Client: The target is a tail assembly chaperone from Actinomycetes, possibly one domain of it.
Target sequence: MIEFKVRPEGGELFEVTATTRDILSWEKVTKGASLKQLMENLHTADLYKVAHFAAKRQQLFTGSLQEFEETCDLEFEIEEEGQDPTPSAR
Starting binder: SLERIFDRLLGRLERLYDYLDPRRAHPDYGFAFDFVKKLMRDLRALRRASRRGEISEEEVYERLKIANIHINLAAIYVAMVDEAVAQ

Predicted starting complex, target first:
């Protein structure tokens, strides 16, 4: 999963969690999108699209993608102490 | 500290590496395996440069944020391949 911190204009910072579901939603509606391409060529605009899907799914944002991109800052943070899961050996 | 962040990210990559290594003959797992190996090489090189003082701690931190995103994308990708293989 990917955690984003979202800073909306005139609003409080909130955190969204993007999962495989949000990546799949992004791929289904974005022409030419794939997770492989995102991995090979990371674009901020694609991260905004994924975060927007996650924010809407979590009911933390209700606007369009254009509104999200125009009114929110997407912040990436890294913690010194890791709590992020990796895929376990199954 | 930066060293604790490096330890955490390399630890995550090592676990992904160990998971992917016996599965690497499968094309989609193999893609993830090669991606993880490159990240490990790049992160180790960044750690060496950081220890030598060749780049500022602020820039090292920014590059670690990008590396963390790549690791998380790799983890999601592997989970999606696992799901597809299970079907």
């Amino acid at each position: 999963m990917i955690e984003f911190k979202v800073r909306p204009e005139g609003g409080e910072l909130f955190e969204v969690t993007a999962t495989t579901r949000d990546i799949l939603s992004w791929e289904k509606v974005t022409k030419g999108a794939s997770l492989k391409q995102l991995m090979e060529n990371l674009h901020t605009a694609d991260l905004y699209k994924v975060a927007h899907f996650a924010a809407k799914r979590q009911q933390l944002f209700t606007g369009s993608l254009q509104e999200f991109e125009e009114t929110c800052d997407l912040e990436f943070e890294i913690e010194e102490e890791g709590q992020d899961p990796t895929p376990s050996a199954r | 500290s930066l060293e604790r962040i490096f330890d955490r990210l390399l630890g995550r990559l090592e676990r992904l590496y160990d998971y992917l290594d016996p599965r690497r003959a499968h094309p989609d797992y193999g893609f993830a395996f090669d991606f993880v190996k490159k990240l490990m090489r790049d992160l180790r090189a960044l750690r060496r440069a950081s220890r030598r003082g060749e780049i500022s701690e602020e820039e090292v931190y920014e590059r670690l944020k990008i590396a963390n995103i790549h690791i998380n994308l790799a983890a999601i990708y592997v989970a999606m391949v696992d799901e597809a293989v299970a079907q």
These binding effects are calculated, not measured in a laboratory. The first variant is Y61V/L64M/I76H, all on the binder's helix 3. Y61 hydrogen-bonds the backbone of target I78 and rests on its side chain, L64 only grazes I78, and I76 sits against M1, I2 and T20. How does it fare?

Consultant: It is predicted to bind worse than the starting design, which remains the current lead. V61 loses touch with the target and M64 still only grazes I78. H76 reaches M1, I2, T19, T20 and I23, and bonds to M1's backbone. One possible reason is that polar histidine suits this mostly greasy patch poorly, though three swaps share the result.

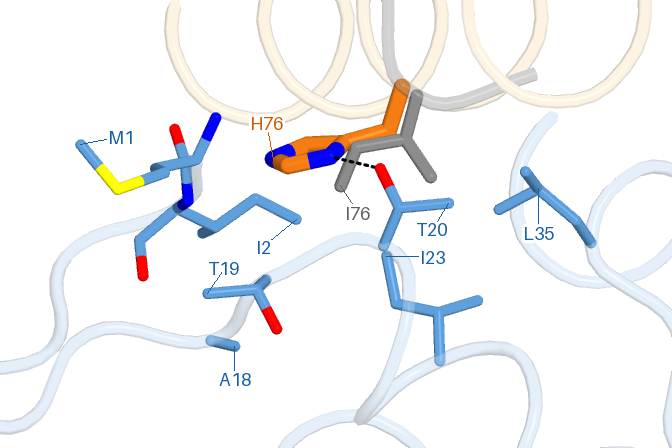
I76H beside target residues M1, I2, T20 and I23, with the old side chain gray, the new one orange and the target blue. Throughout, dashed lines are the polar contacts of just the one model drawn; the text goes by what most predictions agree on, which may be fewer bonds.

Client: Next is R15E/A75P/Y77H. R15, on helix 1, and A75, on helix 3, have no steady contact. Y77, also on helix 3, lies against target L35, K36 and M39.

Consultant: This variant, too, is predicted to diminish binding, so the lead stands. H77 keeps all three of Y77's contacts, and the other two positions still touch nothing. The likeliest culprit is A75P, since proline tends to disrupt the middle of a helix.

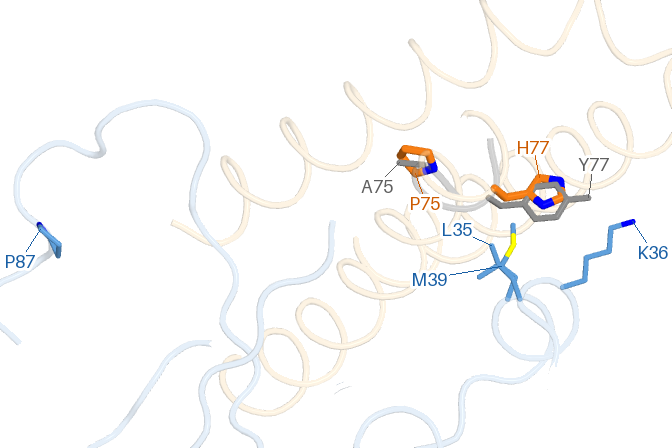
Y77H and A75P, with target residues L35, K36, M39 and P87.

Client: What about R4N/D82Q? R4, on helix 1, forms a salt bridge with target E81. D82, near the end of helix 3, comes close to R90 without settling there.

Consultant: Binding is predicted to be about the same, and the current lead is kept. Neither N4 nor Q82 holds a steady contact. R4's charge pair, at the rim of the interface, may therefore contribute little.

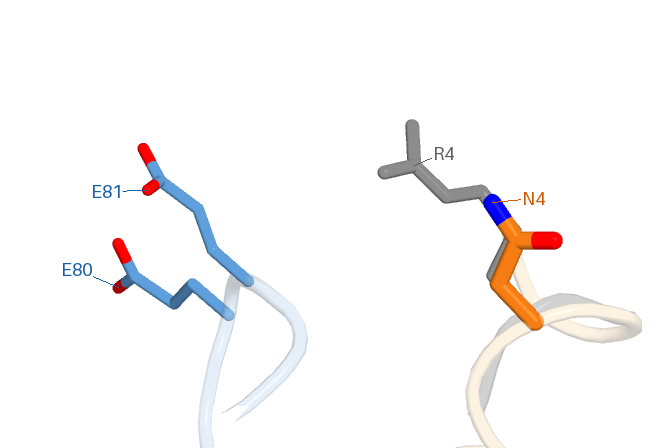
R4N near target residues E80 and E81.

Client: Then S1Y/R15H/I76L. The backbone of S1, in the opening loop, hydrogen-bonds target E80. R15 touches nothing steadily, and I76 covers M1, I2 and T20.

Consultant: The variant is predicted to bind far worse and is dropped. Y1 loses the bond to E80, and H15 gains nothing. L76 keeps I2 and T20, adds T19 and gives up M1. Elsewhere, R8 gains contact with E80 while L9 loses I78. These modest changes don't explain so large a drop.

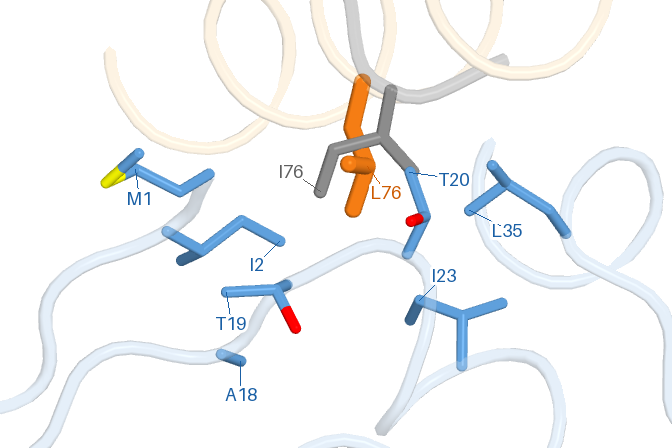
I76L among target residues M1, I2, T19 and T20.

Client: The next variant is S1E/R4G/L9R, at the binder's front end. S1 bonds to E80 through its backbone, R4 pairs with E81, and L9 on helix 1 presses on I78.

Consultant: Binding is predicted to be much weaker, so nothing carries forward. E1 and G4 make no steady contact, R9 merely skims I78 and E79, and L73 on helix 3 loses L35. Charged arginine is probably a poor replacement for leucine against greasy I78, but the three swaps can't be separated.

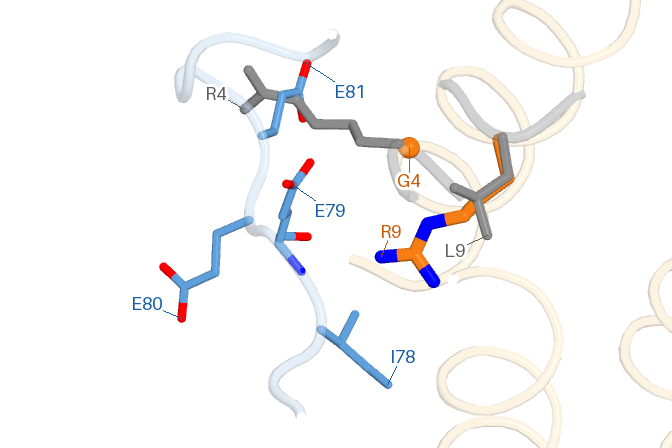
L9R and R4G facing target residues I78, E79, E80 and E81.

Client: Now L64R/K65R, neighbors on helix 3. L64 grazes I78, and K65 lies along it.

Consultant: The pair is predicted to bind worse, and the current lead is unchanged. R64 has no steady contact, while R65 moves from I78 to F76. Several contacts disappear elsewhere: R8's bond to E79's backbone, D28's salt bridge with K36, and Y77's contact with K36. K65R keeps its positive charge, so a change of charge at 65 can't be the reason; L64R, which puts a charge where a greasy side chain was, is the more likely one.

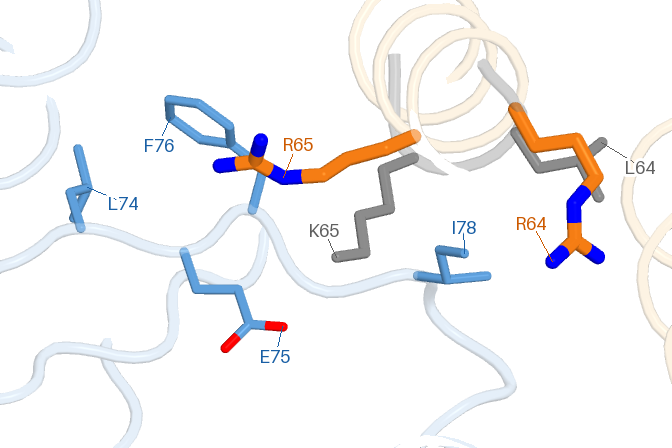
K65R and L64R near target residues F76 and I78.

Client: Y19N/H70N/D82S comes next. Y19, on helix 1, lies on target R90. H70, on helix 3, rests on L42, and D82 hovers near R90.

Consultant: This one is predicted to diminish binding, and the lead holds. N19 and S82 make no steady contact, and N70 has only a weak touch on L42. R4 also loses its salt bridge with E81, and M80 loses L24. Y19N may matter most, because asparagine lacks the broad aromatic face that covers R90.

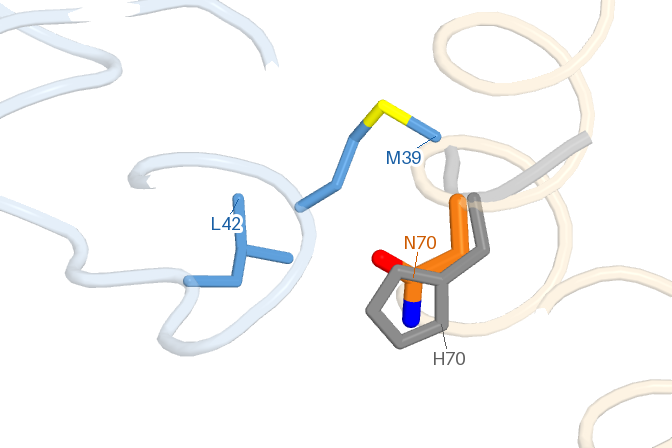
H70N near target residues M39 and L42.

Client: What does I69Y/A74N do? I69 sits on helix 3 among target L42, L47 and F76, while A74 lies just within reach of M39.

Consultant: It is predicted to bind far worse and isn't adopted. The model finds no dependable placement for the complex, so the new contacts can't be read. Tyrosine is larger and more polar than isoleucine, which may not suit that greasy pocket; A74N could add to the harm.

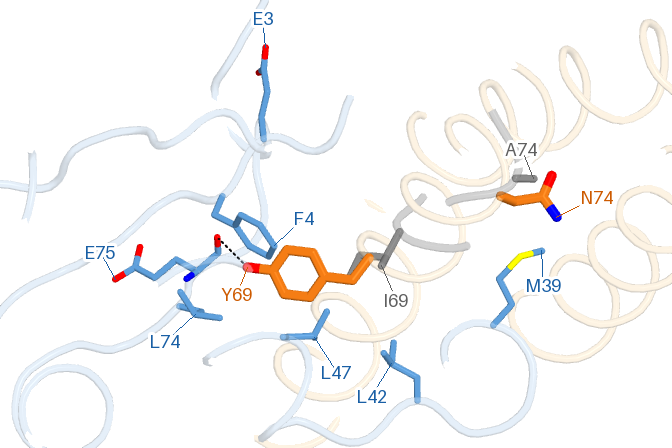
I69Y and A74N, with target residues M39, L42 and L47 nearby.

Client: Consider D28E/Y61T/A74I. D28, on helix 2, forms a salt bridge with target K36. Y61 bonds to I78's backbone and touches its side chain, and A74 lies near M39.

Consultant: Binding is predicted to suffer badly, leaving the lead in place. E28 preserves the salt bridge, T61 has no steady contact, and I74 stays at the edge of M39. R4 loses its pairing with E81. The contacts account for only part of this large loss.

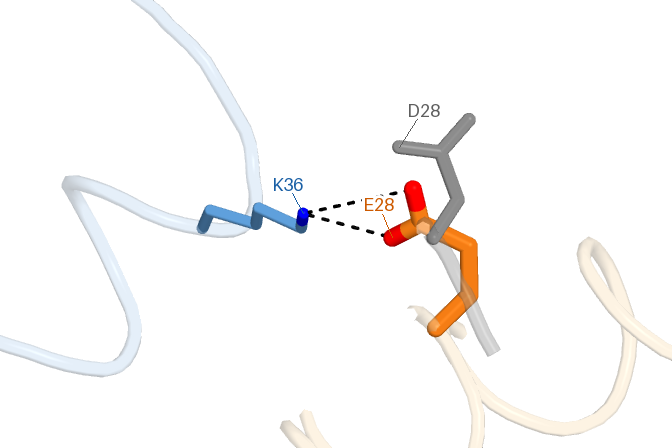
D28E beside target residue K36.

Client: The next is F31L/L64K. F31, on helix 2, covers target K36, M39 and E40, and L64 grazes I78.

Consultant: The variant is predicted to be far weaker, so both swaps are discarded. Again the modelled complex is too uncertain to give new contacts. Leucine is smaller than phenylalanine and has no aromatic ring, so it may cover that surface less well, though L64K may also contribute.

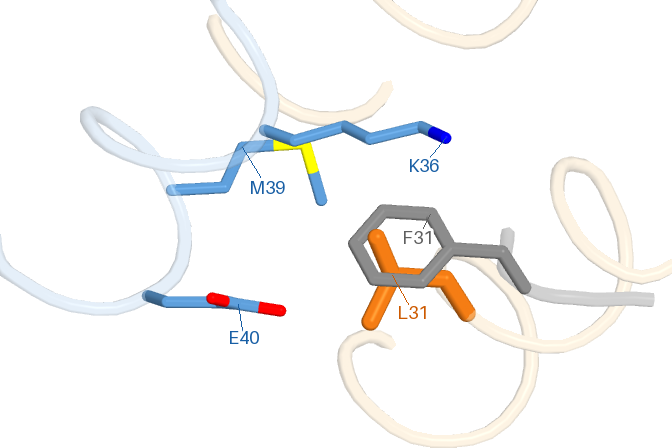
F31L near target residues K36, M39 and E40.

Client: Now S1A/N68E/H70E. S1's backbone bonds to E80, N68 on helix 3 touches I78, and H70 rests on L42.

Consultant: No real change is predicted, and the lead is retained. A1 is only near E80, E68 keeps I78, and E70 has a weaker hold on L42. R4 now pairs with E80, R8 bonds to E80's backbone, and L9 loses I78. The gains may simply offset the losses.

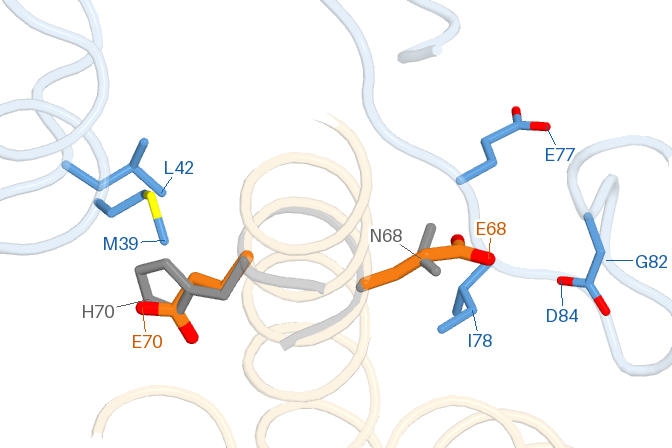
N68E and H70E, with target residues L42 and I78 among those drawn.

Client: N72D/Y77H is next, both on helix 3. N72 brushes target M1 and I2, and Y77 covers L35, K36 and M39.

Consultant: This variant is predicted to bind better, and it becomes the current lead with D72 and H77. D72 now sits firmly against M1 and I2, while H77 keeps the tyrosine's three contacts. The firmer contact at 72 may help, but the two swaps share the credit.

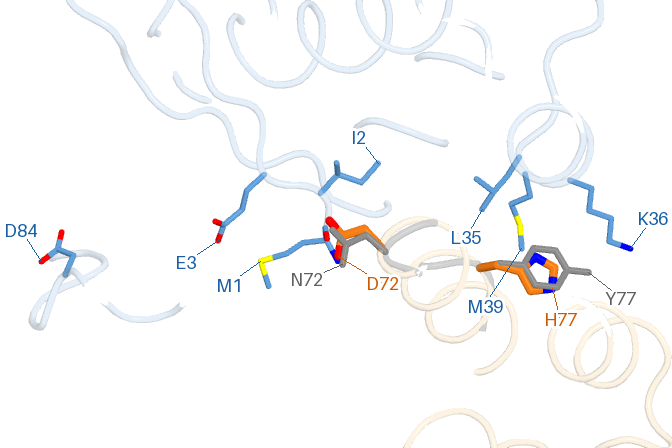
Y77H and N72D, with target residues M1, I2, L35, K36 and M39.

Client: From that lead, take K65Y/A74F/I76F. K65 now touches F76 and I78, A74 is near M39, and I76 reaches M1, I2, T20, I23 and L35.

Consultant: It is predicted to bind far worse, so the lead keeps its own residues. No trustworthy arrangement emerges from which to read contacts. Phenylalanine is much bulkier than alanine, so A74F may crowd the interface, but the three aromatic swaps are inseparable.

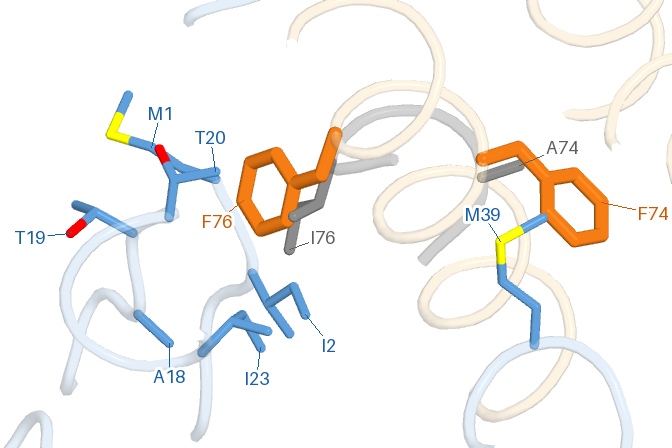
I76F and A74F near target residues M1, I2, T20, I23 and M39.

Client: H70N/D72N/H77V changes three more positions on helix 3. H70 rests on L42, D72 on M1 and I2, and H77 on L35, K36 and M39.

Consultant: A large loss of binding is predicted, and D72 and H77 stay in the lead. The new contacts can't be trusted. N72 only restores the starting residue, so H77V is a stronger suspect: valine is smaller than histidine and lacks its ring.

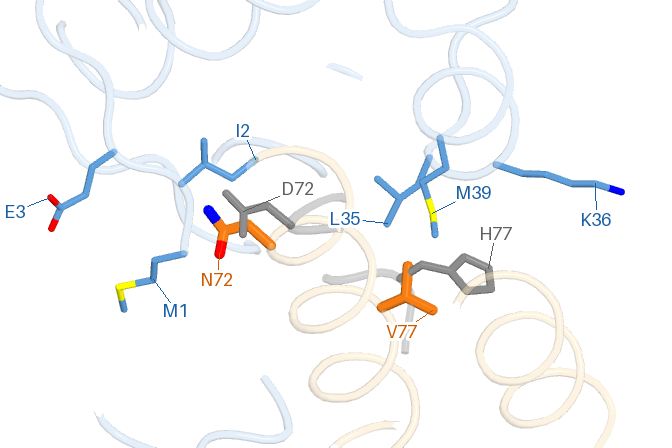
H77V and D72N, with target residues M1, I2, L35, K36 and M39.

Client: How about F31M/A74S/A79L? F31 covers K36, M39 and E40, A74 is close to M39, and A79, late in helix 3, is close to T20.

Consultant: The prediction is far weaker binding, and the lead remains. M31 keeps only K36, while S74 and L79 stay marginal. D28 loses its salt bridge with K36, H77 loses K36, and L73 loses L35. Without its aromatic ring, position 31 probably covers the target less well.

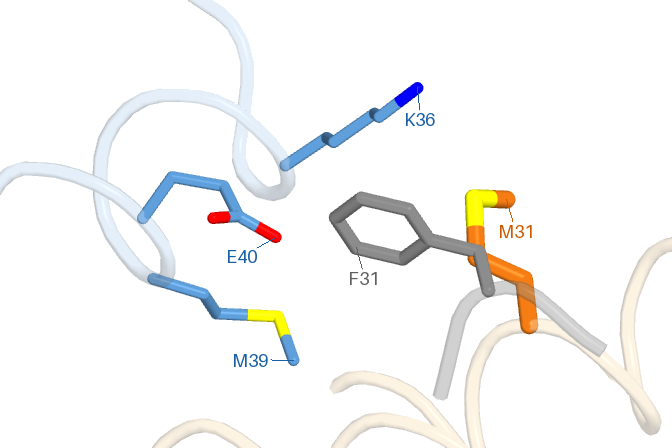
F31M against target residues K36, M39 and E40.

Client: K65E/L73A pairs two helix 3 swaps. K65 touches F76 and I78, and L73 fills the space between I2, L35, L38 and M39.

Consultant: This is predicted to bind far worse, so neither swap is kept. The complex has no reliable modelled placement. Alanine is probably too small to replace leucine among four greasy neighbors, though K65E also reverses a charge.

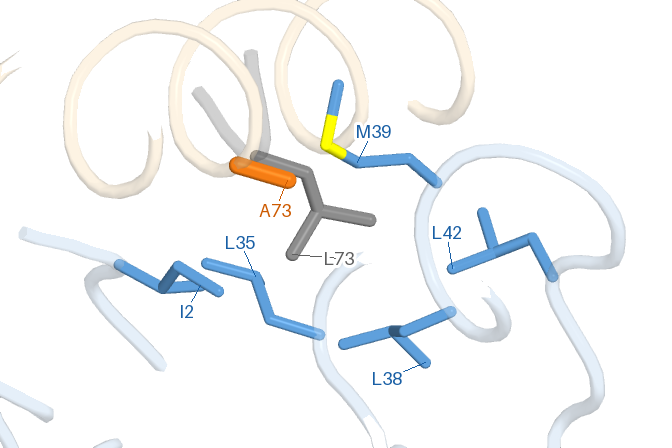
L73A amid target residues I2, L35, L38 and M39.

Client: Then E54R/Y61R/I76M. E54, in a loop, touches nothing steadily. Y61 now hydrogen-bonds E77 and rests on I78, and I76 reaches M1, I2, T20, I23 and L35.

Consultant: Binding is predicted to be about equal, and the lead isn't replaced. R54 stays free of the target and R61 only skims I78. M76 gains T19 and loses L35. Methionine is greasy like isoleucine, which may be why this patch accepts it.

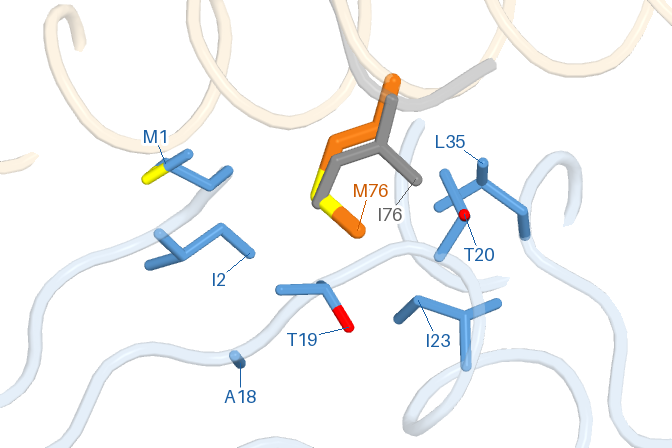
I76M among target residues M1, I2, T19, T20 and I23.

Client: The next variant is N68K/I76M/A79E. N68 touches I78, I76 spans M1, I2, T20, I23 and L35, and A79 is near T20.

Consultant: It is predicted to boost binding and becomes the current lead, with all three swaps carried forward. K68 keeps I78, M76 again exchanges L35 for T19, and E79 now rests properly on T20. That added contact may help, but no variant isolates it from the other two swaps.

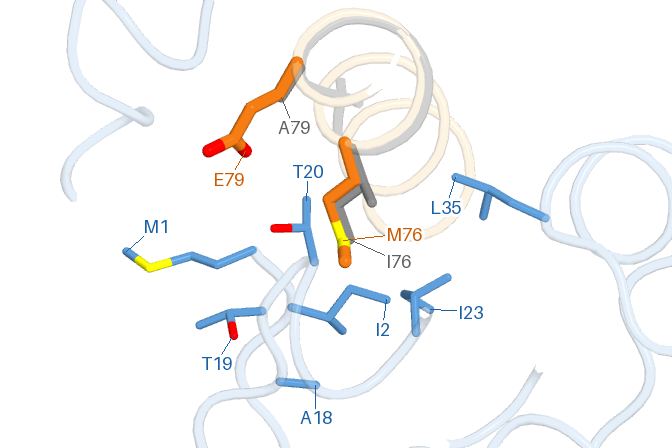
I76M and A79E, with target residues M1, I2, T19, T20 and I23.

Client: And D28H/K65V/M80Y, against this lead? D28 pairs with K36, K65 touches F76 and I78, and M80 on helix 3 packs against T20, I23 and L24.

Consultant: It is predicted to bind far worse, so the lead stands. H28 only nears K36, and V65 keeps both contacts. Y80 bonds to the backbones of T20 and L24 and touches T20, I23 and L35, while L9 loses I78. The lost salt bridge at 28 may outweigh the new bonds, though M80Y could also be at fault.

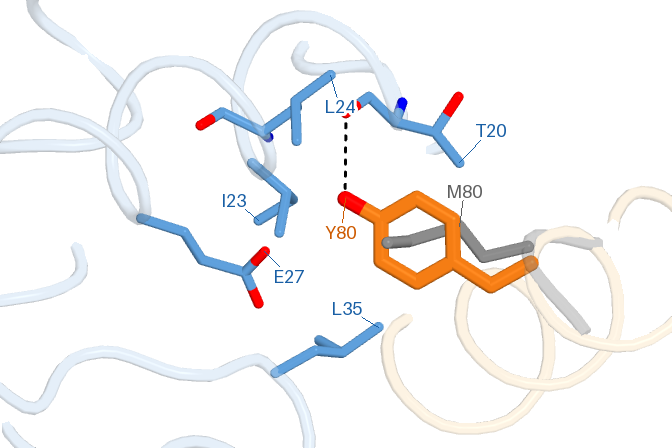
M80Y near target residues T20, I23, L24 and L35.

Client: Which design finishes best, and what does this target want from a binder?

Consultant: The best is the lead with N68K, N72D, I76M, Y77H and A79E, predicted to bind far better than the starting design.
Final binder: SLERIFDRLLGRLERLYDYLDPRRAHPDYGFAFDFVKKLMRDLRALRRASRRGEISEEEVYERLKIAKIHIDLAAMHVEMVDEAVAQ

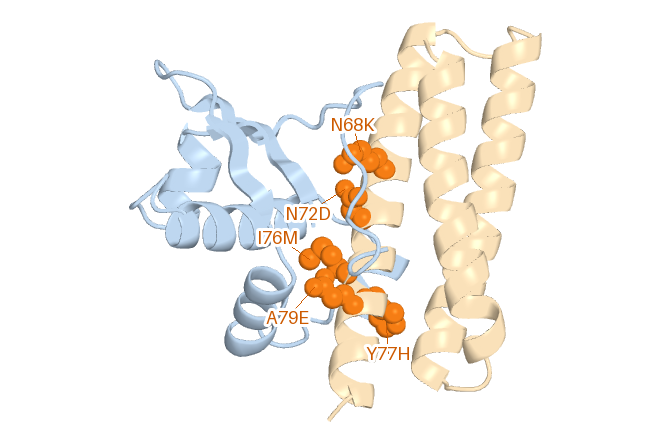
The whole final complex, with the target pale blue, the binder pale orange and the side chains that differ from the start as orange spheres.

Client: Which positions carry the interface, and what should a designer avoid?

Consultant: Helix 3 carries most of it. The predictions favor greasy side chains at 69, 73, 76 and 80, facing the target's nonpolar patches. Position 76 seems particular: methionine is accepted, while variants with histidine, leucine or phenylalanine all do worse, alongside other swaps. At 77, a ring that covers L35, K36 and M39 looks useful, and histidine serves in the best design. D72 and E79 add contacts at M1 and T20.

On helix 2, the predictions favor phenylalanine at 31, since both variants that replace it fall far behind, and an acid at 28 to pair with K36. On helix 1, leucine at 9 suits I78, and tyrosine at 19 suits R90. In the final model, R12 and R15 also pair with target D84, and D82 with R90.

Avoid proline within helix 3, and leave A74 small: all four variants that change it, even to serine, are predicted to bind far worse, though always with other swaps. Positions 1, 4, 68 and 70 look more forgiving, since some variants there hold level. Most lessons come from combined swaps, so testing them singly is the sensible next step.